Client: What surface does this antibody Fv cover on its target, a type II toxin-antitoxin RelE/ParE family toxin from a Deltaproteobacteria bacterium?

Target: MSYCIQVHPEAGILLRTLAPYAVLRLGRALADLADTIGTASEGGVHDLRIDDCVVRFVVDHARRMLEVIHVEQREPLADPMYGLGSSR

Starting Fv: VH: EVQLVQSGAEVKKPGESLKISCQAFGYIFTRYYMEWIRQMPGQGLEWIGLIDEETSNTNYNENFKGQATLSADKSSSTAYLQWSSLKASDTAMYFCARRVWRPGDYIDIWYWGQGTMVTVSS VL: DVVMTQTPLSLPVTPGEPASISCTSGQSPLSSKLYPYIHWYLQKPGQSPKLLIYKISNRASGVPDRFSGSGSGTDFTLKISRVEAEDVGVYFCSQDGELRDTFGQGTKLEIK

Here is the predicted structure of the unmutated complex.
């Protein structure tokens, strides 16, 4: 079965500070992860980098949970193309 | 029951501005985004943009930047679409629709208002 | 923008018979990110659009199981196994995989 996503209160507050496009893009990436977790994934704390954002989440296999615990937006002027990956 | 109630139909002349409203009932207004979509007569649907009703952060269709402005009033649970300098080609039914933003939530995602018909004619 | 192309645009159907509507996404640099974010709506006469199928094949709450969705890559299909009079309206496919919604032109289903 796919994993449930839980957004911890502090992470939810941080998500609401982002532009809606960024929030929806992060949510899609997390949903895709939750659908694929449990075959070969290591439990515990992980980071997901999407564009200029880093999302920290916990994989709890016993409860089938992906728990979002932190969101951080990187400085956009430092390296905007680097932070967006290779797509142009 | 979730319900989005839009303001009434409007008849405008080219060059005039528009402000239509969408009032939310039956749910916590600030827990969702609000989308705006228009339907030109006998044609398909065009996405205008969306707004985070808690923060007023927005995301617009590039084709409508500079024309459409989205806003929200948390105290009245009401979202607004403003449109500057209307053209005859802006004649359309304008809809608001609730959008889920929370990661992992995708099932009960869209409730639509009843639509606001806007007619722009000389 | 991702262009969504529907066929047919007009679909007269005898009651009790099956119907099928196709939706094709245009090729774009970002088209591979559309799967599975393809949805279907029904707009009945005089009403706003209502969600029928989300994420290719999932029926929305209250949607009869005579409606089914399928597809992969750039080609998606909505099927109605037996059309009823209440199914009259315009059917739209949409995508929000790039988080900017685009819609097909619509397919008007009519009962004969």
């Amino acid at each position: 079965m796919s994993y449930c996503i839980q957004v911890h209160p502090e992470a939810g507050i941080l998500l609401r500070t982002l532009a809606p496009y960024a929030v929806l893009r992060l949510g899609r990436a997390l949903a895709d992860l939750a659908d694929t977790i449990g075959t070969a994934s290591e439990g515990g704390v992980h980071d997901l980098r999407i564009d200029d954002c880093v999302v920290r989440f916990v994989v709890d296999h016993a409860r089938r949970m992906l728990e979002v615990i932190h969101v951080e937006q990187r400085e956009p002027l430092a390296d905007p193309m680097y932070g967006l990956g290779s797509s142009r | 029951e979730v319900q989005l109630v839009q303001s009434g139909a409007e008849v405008k002349k080219p060059g005039e501005s528009l402000k239509i409203s969408c009032q939310a009932f039956g749910y916590i207004f600030t827990r969702y985004y609000m989308e705006w979509i228009r339907q030109m007569p006998g044609q398909g649907l065009e996405w205008i943009g969306l707004i985070d009703e808690e923060t007023s952060n927005t995301n617009y269709n590039e084709n409508f930047k500079g024309q459409a402005t989205l806003s929200a009033d948390k105290s009245s649970s009401t979202a607004y679409l403003q449109w500057s300098s209307l053209k005859a080609s802006d004649t359309a039914m304008y809809f608001c629709a609730r959008r889920v933003w929370r990661p992992g939530d995708y099932i009960d995602i869209w409730y639509w208002g009843q639509g606001t018909m806007v007619t722009v004619s000389s | 923008d991702v262009v969504m192309t529907q066929t047919p645009l007009s679909l007269p159907v005898t009651p009790g018979e099956p119907a099928s509507i196709s939706c094709t996404s245009g090729q774009s640099p970002l088209s591979s990110k559309l799967y599975p974010y393809i949805h279907w709506y029904l707009q009945k006469p005089g009403q706003s659009p209502k969600l029928l199928i989300y994420k290719i094949s999932n029926r929305a709450s209250g949607v009869p199981d005579r409606f089914s969705g399928s597809g992969s890559g750039t080609d998606f299909t909505l099927k109605i196994s037996r059309v009823e009079a209440e199914d009259v309206g315009v059917y739209f496919c949409s995508q929000d995989g790039e988080l900017r919604d685009t819609f097909g032109q619509g397919t008007k289903l009519e009962i004969k």

Consultant: A mostly helical face, where target L15, P20, Y21, V23 and L24 form a hydrophobic patch bordered by R16, R25 and R28. Numbering is sequential along each chain. All structures and binding effects here are computed predictions that only experiments could confirm.

Client: What does light-chain L30Y/Y37Q do?

Consultant: This variant is predicted to bind much more weakly than the start, with no reliable pose. Light-chain L30 has no steady contact, whereas light-chain Y37 rests against target R28 and hydrogen-bonds to target D32. Losing that ring is the likelier cause, though the swaps are not separated.

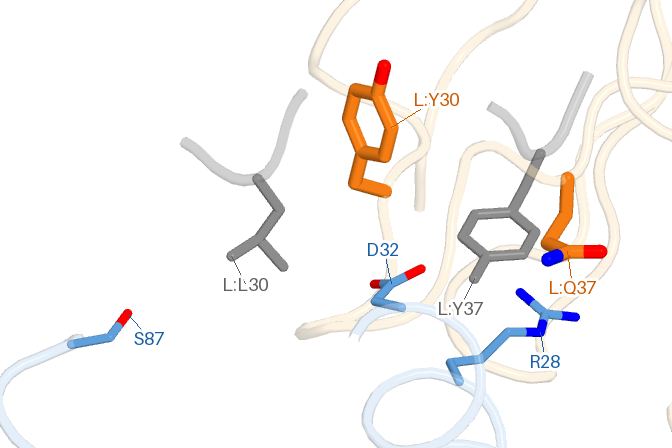
Light-chain L30Y/Y37Q near target R28, D32 and S87, with old side chains gray, new ones orange and target residues blue. In every panel, a dashed line is a polar contact in that particular model; the text goes by what most predictions agree on, which may be fewer bonds.

Client: And heavy-chain D52F?

Consultant: Predicted binding is greatly reduced. This CDR-H2 aspartate lies against target R16 and forms a salt bridge with it. The variant cannot be placed confidently, plausibly because phenylalanine adds bulk and removes the complementary charge.

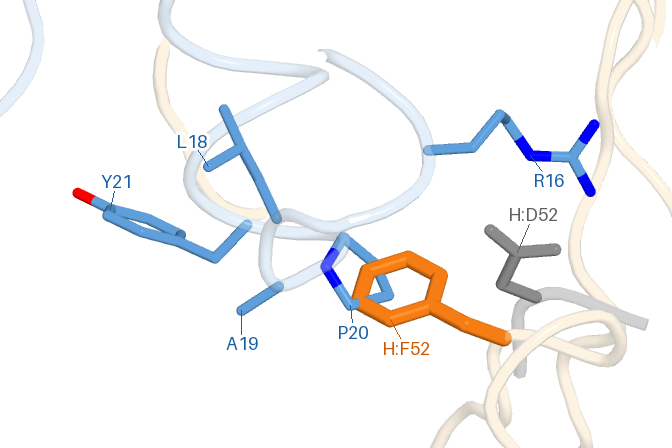
Heavy-chain D52F with target R16, L18 and P20.

Client: What about light-chain G97Y?

Consultant: It is computed to be strongly unfavorable. The CDR-L3 glycine only grazes target R28, and the tyrosine variant has no dependable pose. Lost contacts explain little; the loop may need glycine's small size or backbone freedom.

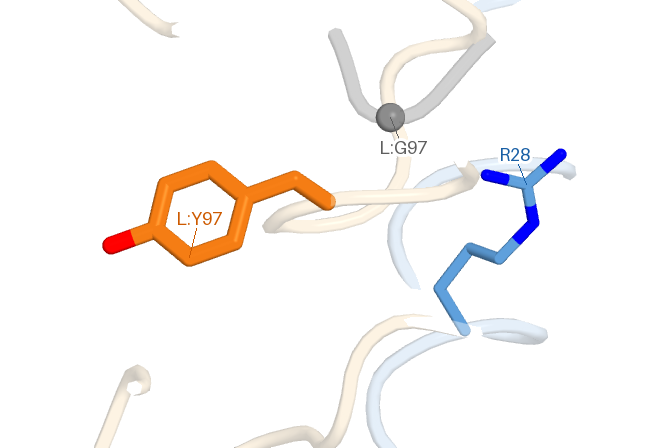
Light-chain G97Y beside target R28.

Client: How does light-chain D96N/E98A fare?

Consultant: Predicted binding is essentially unchanged, so the start remains the running best. Light-chain N96 keeps the hydrogen bond from its backbone to target R28, but packing replaces the salt bridge. Light-chain A98 gives up a faint contact with target Y21. Elsewhere, heavy-chain N57 gains a hydrogen bond to the target R16 backbone, and light-chain L99 leaves target R28.

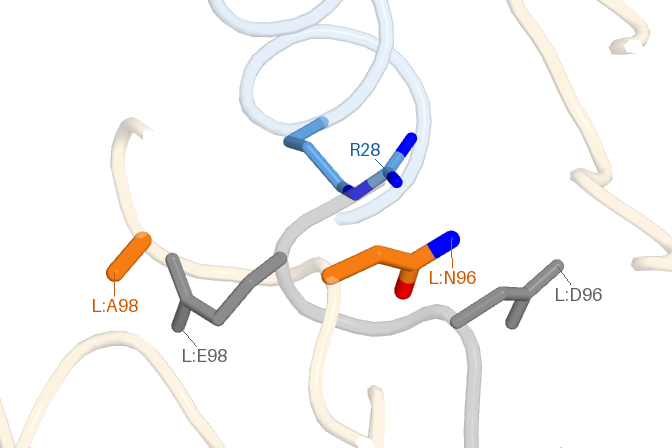
Light-chain D96N/E98A with target R28.

Client: What happens with heavy-chain Y33M?

Consultant: It is predicted to bind far more weakly. The CDR-H1 tyrosine sits against target P20 and L24, and with methionine no convincing pose emerges. A flexible hydrophobic chain is apparently a poor substitute for the flat ring.

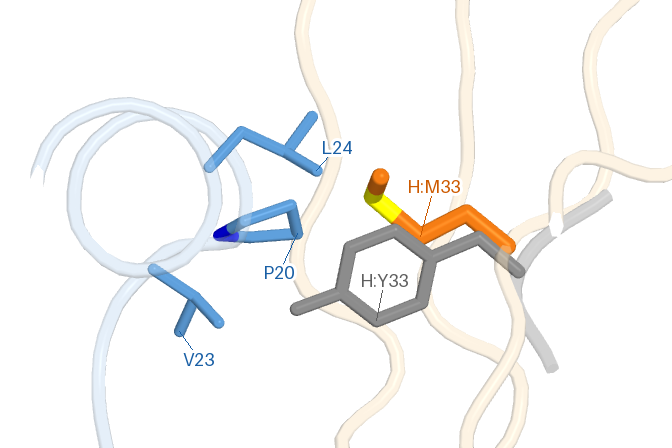
Heavy-chain Y33M near target P20, V23 and L24.

Client: And light-chain E98A alone?

Consultant: Predicted binding is improved, making this the running best. Both glutamate and alanine merely brush target Y21, so direct contacts do not explain it. Heavy-chain N57 again bonds to the target R16 backbone, while light-chain L99 trades packing against target L24 and R28 for a hydrogen bond from its backbone to target Y21. The gain may come from this resettling, and it suggests that light-chain D96N cancels the benefit in the paired variant.

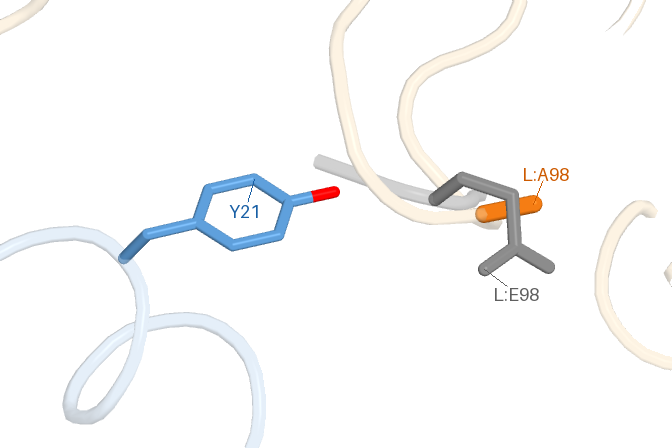
Light-chain E98A beside target Y21.

Client: What does heavy-chain D52F do on this background?

Consultant: It is again computed to be highly unfavorable, with no trustworthy pose. The aspartate still pairs with target R16 in the running best, which supports the inference that this salt bridge matters.

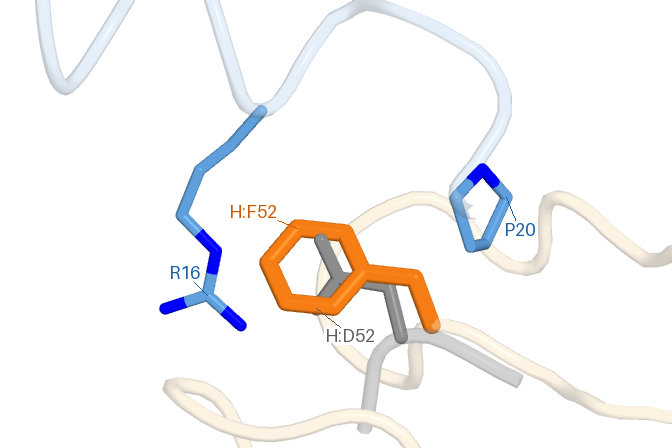
Heavy-chain D52F with target R16 and P20.

Client: How about heavy-chain T58M?

Consultant: Predicted binding stays about the same, and the swap is not kept. Either side chain only skims target A19 and P20, so methionine's extra length seems to find nothing useful.

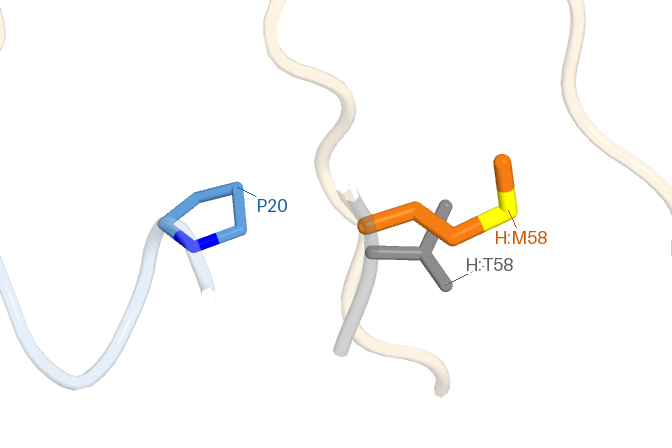
Heavy-chain T58M near target P20.

Client: And heavy-chain Y106R/light-chain K33Y?

Consultant: This variant is predicted to bind more tightly, and both swaps join the running best. In CDR-L1, tyrosine reaches target P80, where the lysine has no steady partner. Heavy-chain position 106 makes no lasting contact either way. Heavy-chain Y33 adds packing with target V23, and heavy-chain W47 and L50 with target Y21, although light-chain L99 loses its hydrogen bond. An aromatic ring suits proline, and removing a lysine near a basic surface may help, but neither swap can be credited alone.

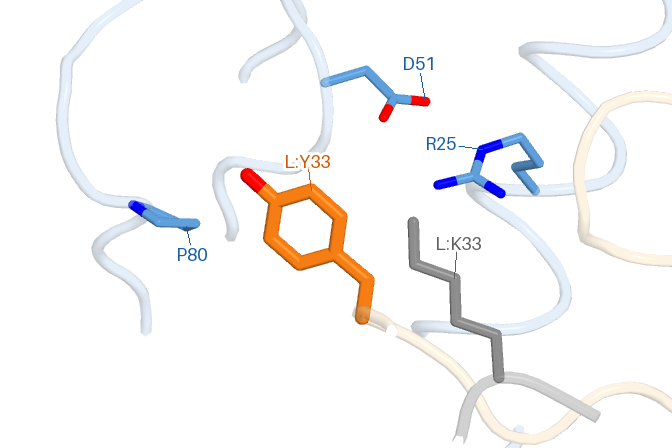
Light-chain K33Y with target R25, D51 and P80.

Client: What comes of heavy-chain L50W/light-chain G97I?

Consultant: Predicted binding is sharply reduced, and the pose becomes uncertain. Heavy-chain L50 fits against target P20, Y21 and L24, while the light-chain G97 backbone now hydrogen-bonds to target Y21 and R25. Either larger residue could crowd this close approach, consistent with light-chain G97Y.

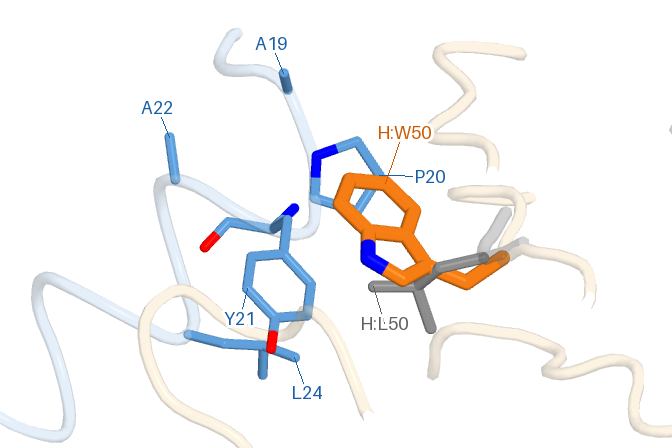
Heavy-chain L50W among target P20, Y21 and L24.

Client: What about heavy-chain R102L/light-chain A98D?

Consultant: The pair is predicted to bind much more weakly. In CDR-H3, leucine still touches target V7 but loses arginine's hydrogen bond to that residue's backbone. Light-chain D98 forms a salt bridge with target R25 in place of a backbone hydrogen bond. Despite some new light-chain contacts, heavy-chain W47 and L50 lose target Y21, and the latter also loses target L24. The salt bridge apparently cannot offset these losses, though each swap's share is unknown.

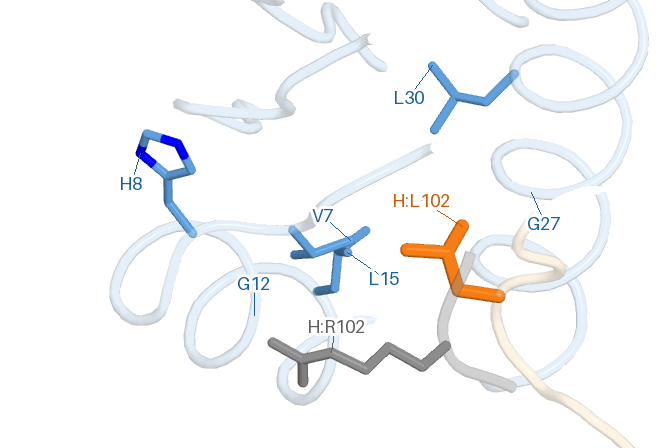
Heavy-chain R102L near target V7, H8 and L15.

Client: And heavy-chain Y33L?

Consultant: It is computed to be very unfavorable. Tyrosine spans target P20, V23 and L24, while leucine reaches only P20. CDR-H3 contacts shift too: heavy-chain R106 gains bonds to target Y3 and D35, but heavy-chain R99 and R102 let go of target L24 and V7, respectively. As with methionine, the broad ring seems to be what is missing.

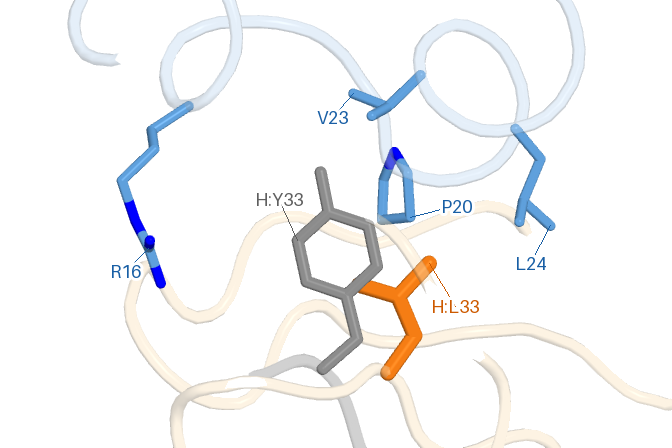
Heavy-chain Y33L with target P20, V23 and L24.

Client: How does light-chain Y37F/L99W do?

Consultant: Predicted binding is greatly reduced, with no credible pose to inspect. Light-chain Y37 lies against target R28, and light-chain L99 now hardly meets target Y21. The missing hydroxyl, the bulky tryptophan or both could be responsible.

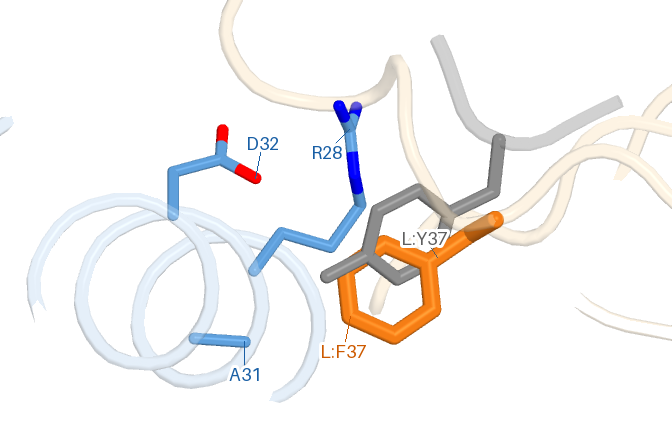
Light-chain Y37F near target R28, A31 and D32.

Client: What does heavy-chain N59F change?

Consultant: It is predicted to bind more weakly. Phenylalanine still packs against target Y21 but cannot make asparagine's hydrogen bond to its backbone. Heavy-chain Y33 also loses target V23, and heavy-chain W47 and L50 lose target Y21, so that bond may help position the surrounding packing.

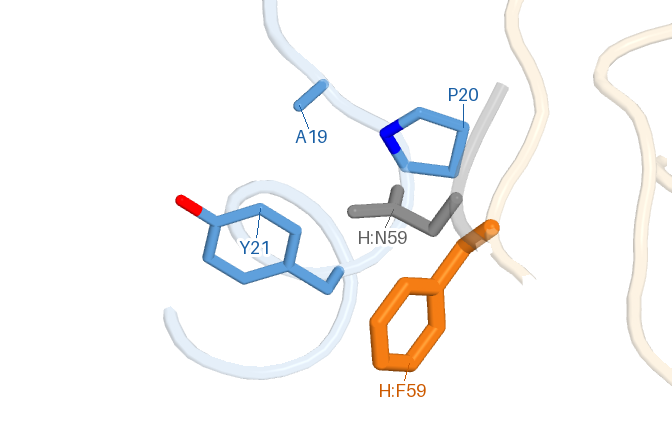
Heavy-chain N59F beside target A19, P20 and Y21.

Client: And heavy-chain R102I?

Consultant: The swap is computed to be strongly unfavorable and leaves the pose unresolved. Arginine both packs against target V7 and bonds to its backbone. Isoleucine, like leucine, has no side-chain donor, which suggests that hydrophobic contact alone is insufficient here.

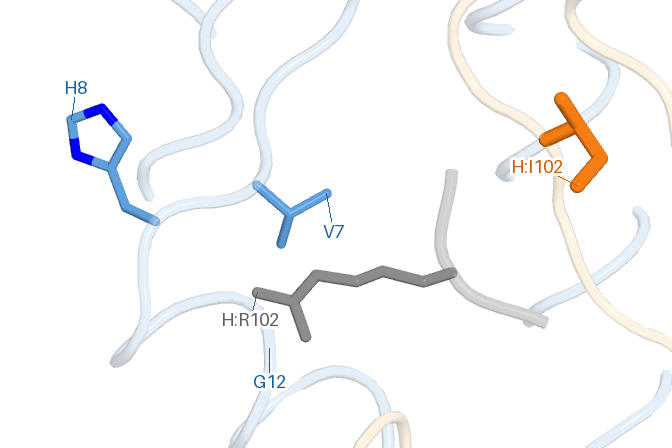
Heavy-chain R102I with target V7, H8 and G12.

Client: Which design is best overall?

Consultant: The one carrying heavy-chain Y106R and light-chain K33Y/E98A. It is predicted to bind much more tightly than the start, with a confidently modelled interface.

Its sequence is: VH: EVQLVQSGAEVKKPGESLKISCQAFGYIFTRYYMEWIRQMPGQGLEWIGLIDEETSNTNYNENFKGQATLSADKSSSTAYLQWSSLKASDTAMYFCARRVWRPGDRIDIWYWGQGTMVTVSS VL: DVVMTQTPLSLPVTPGEPASISCTSGQSPLSSYLYPYIHWYLQKPGQSPKLLIYKISNRASGVPDRFSGSGSGTDFTLKISRVEAEDVGVYFCSQDGALRDTFGQGTKLEIK

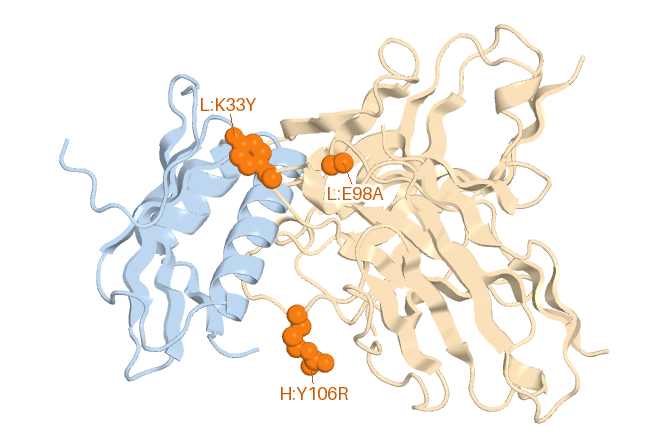
The final complex, with the target pale blue, the binder pale orange, and heavy-chain Y106R and light-chain K33Y/E98A as orange spheres.

Client: So what does this target want from a binder?

Consultant: The predictions favor a covered hydrophobic patch with polar anchors around it. Heavy-chain Y33 supplies a broad ring over target P20, V23 and L24, beside the medium-sized heavy-chain L50. Heavy-chain W101 and P103 extend the packing to target L15, though no variant probes them. The favored anchors are an acid at heavy-chain 52 for target R16, and hydrogen-bonding side chains at heavy-chain 59 and 102 for the target backbone at Y21 and V7.

Near target Y21 and R25, the predictions favor small residues at light-chain 97 and 98, whose backbones make the bonds. Tyrosines at light-chain 33 and 37 meet target P80 and R28, although their support comes only from paired swaps. The changes to avoid are adding bulk in CDR-L3, making heavy-chain Y33 aliphatic, and trading polar anchors for hydrophobic side chains.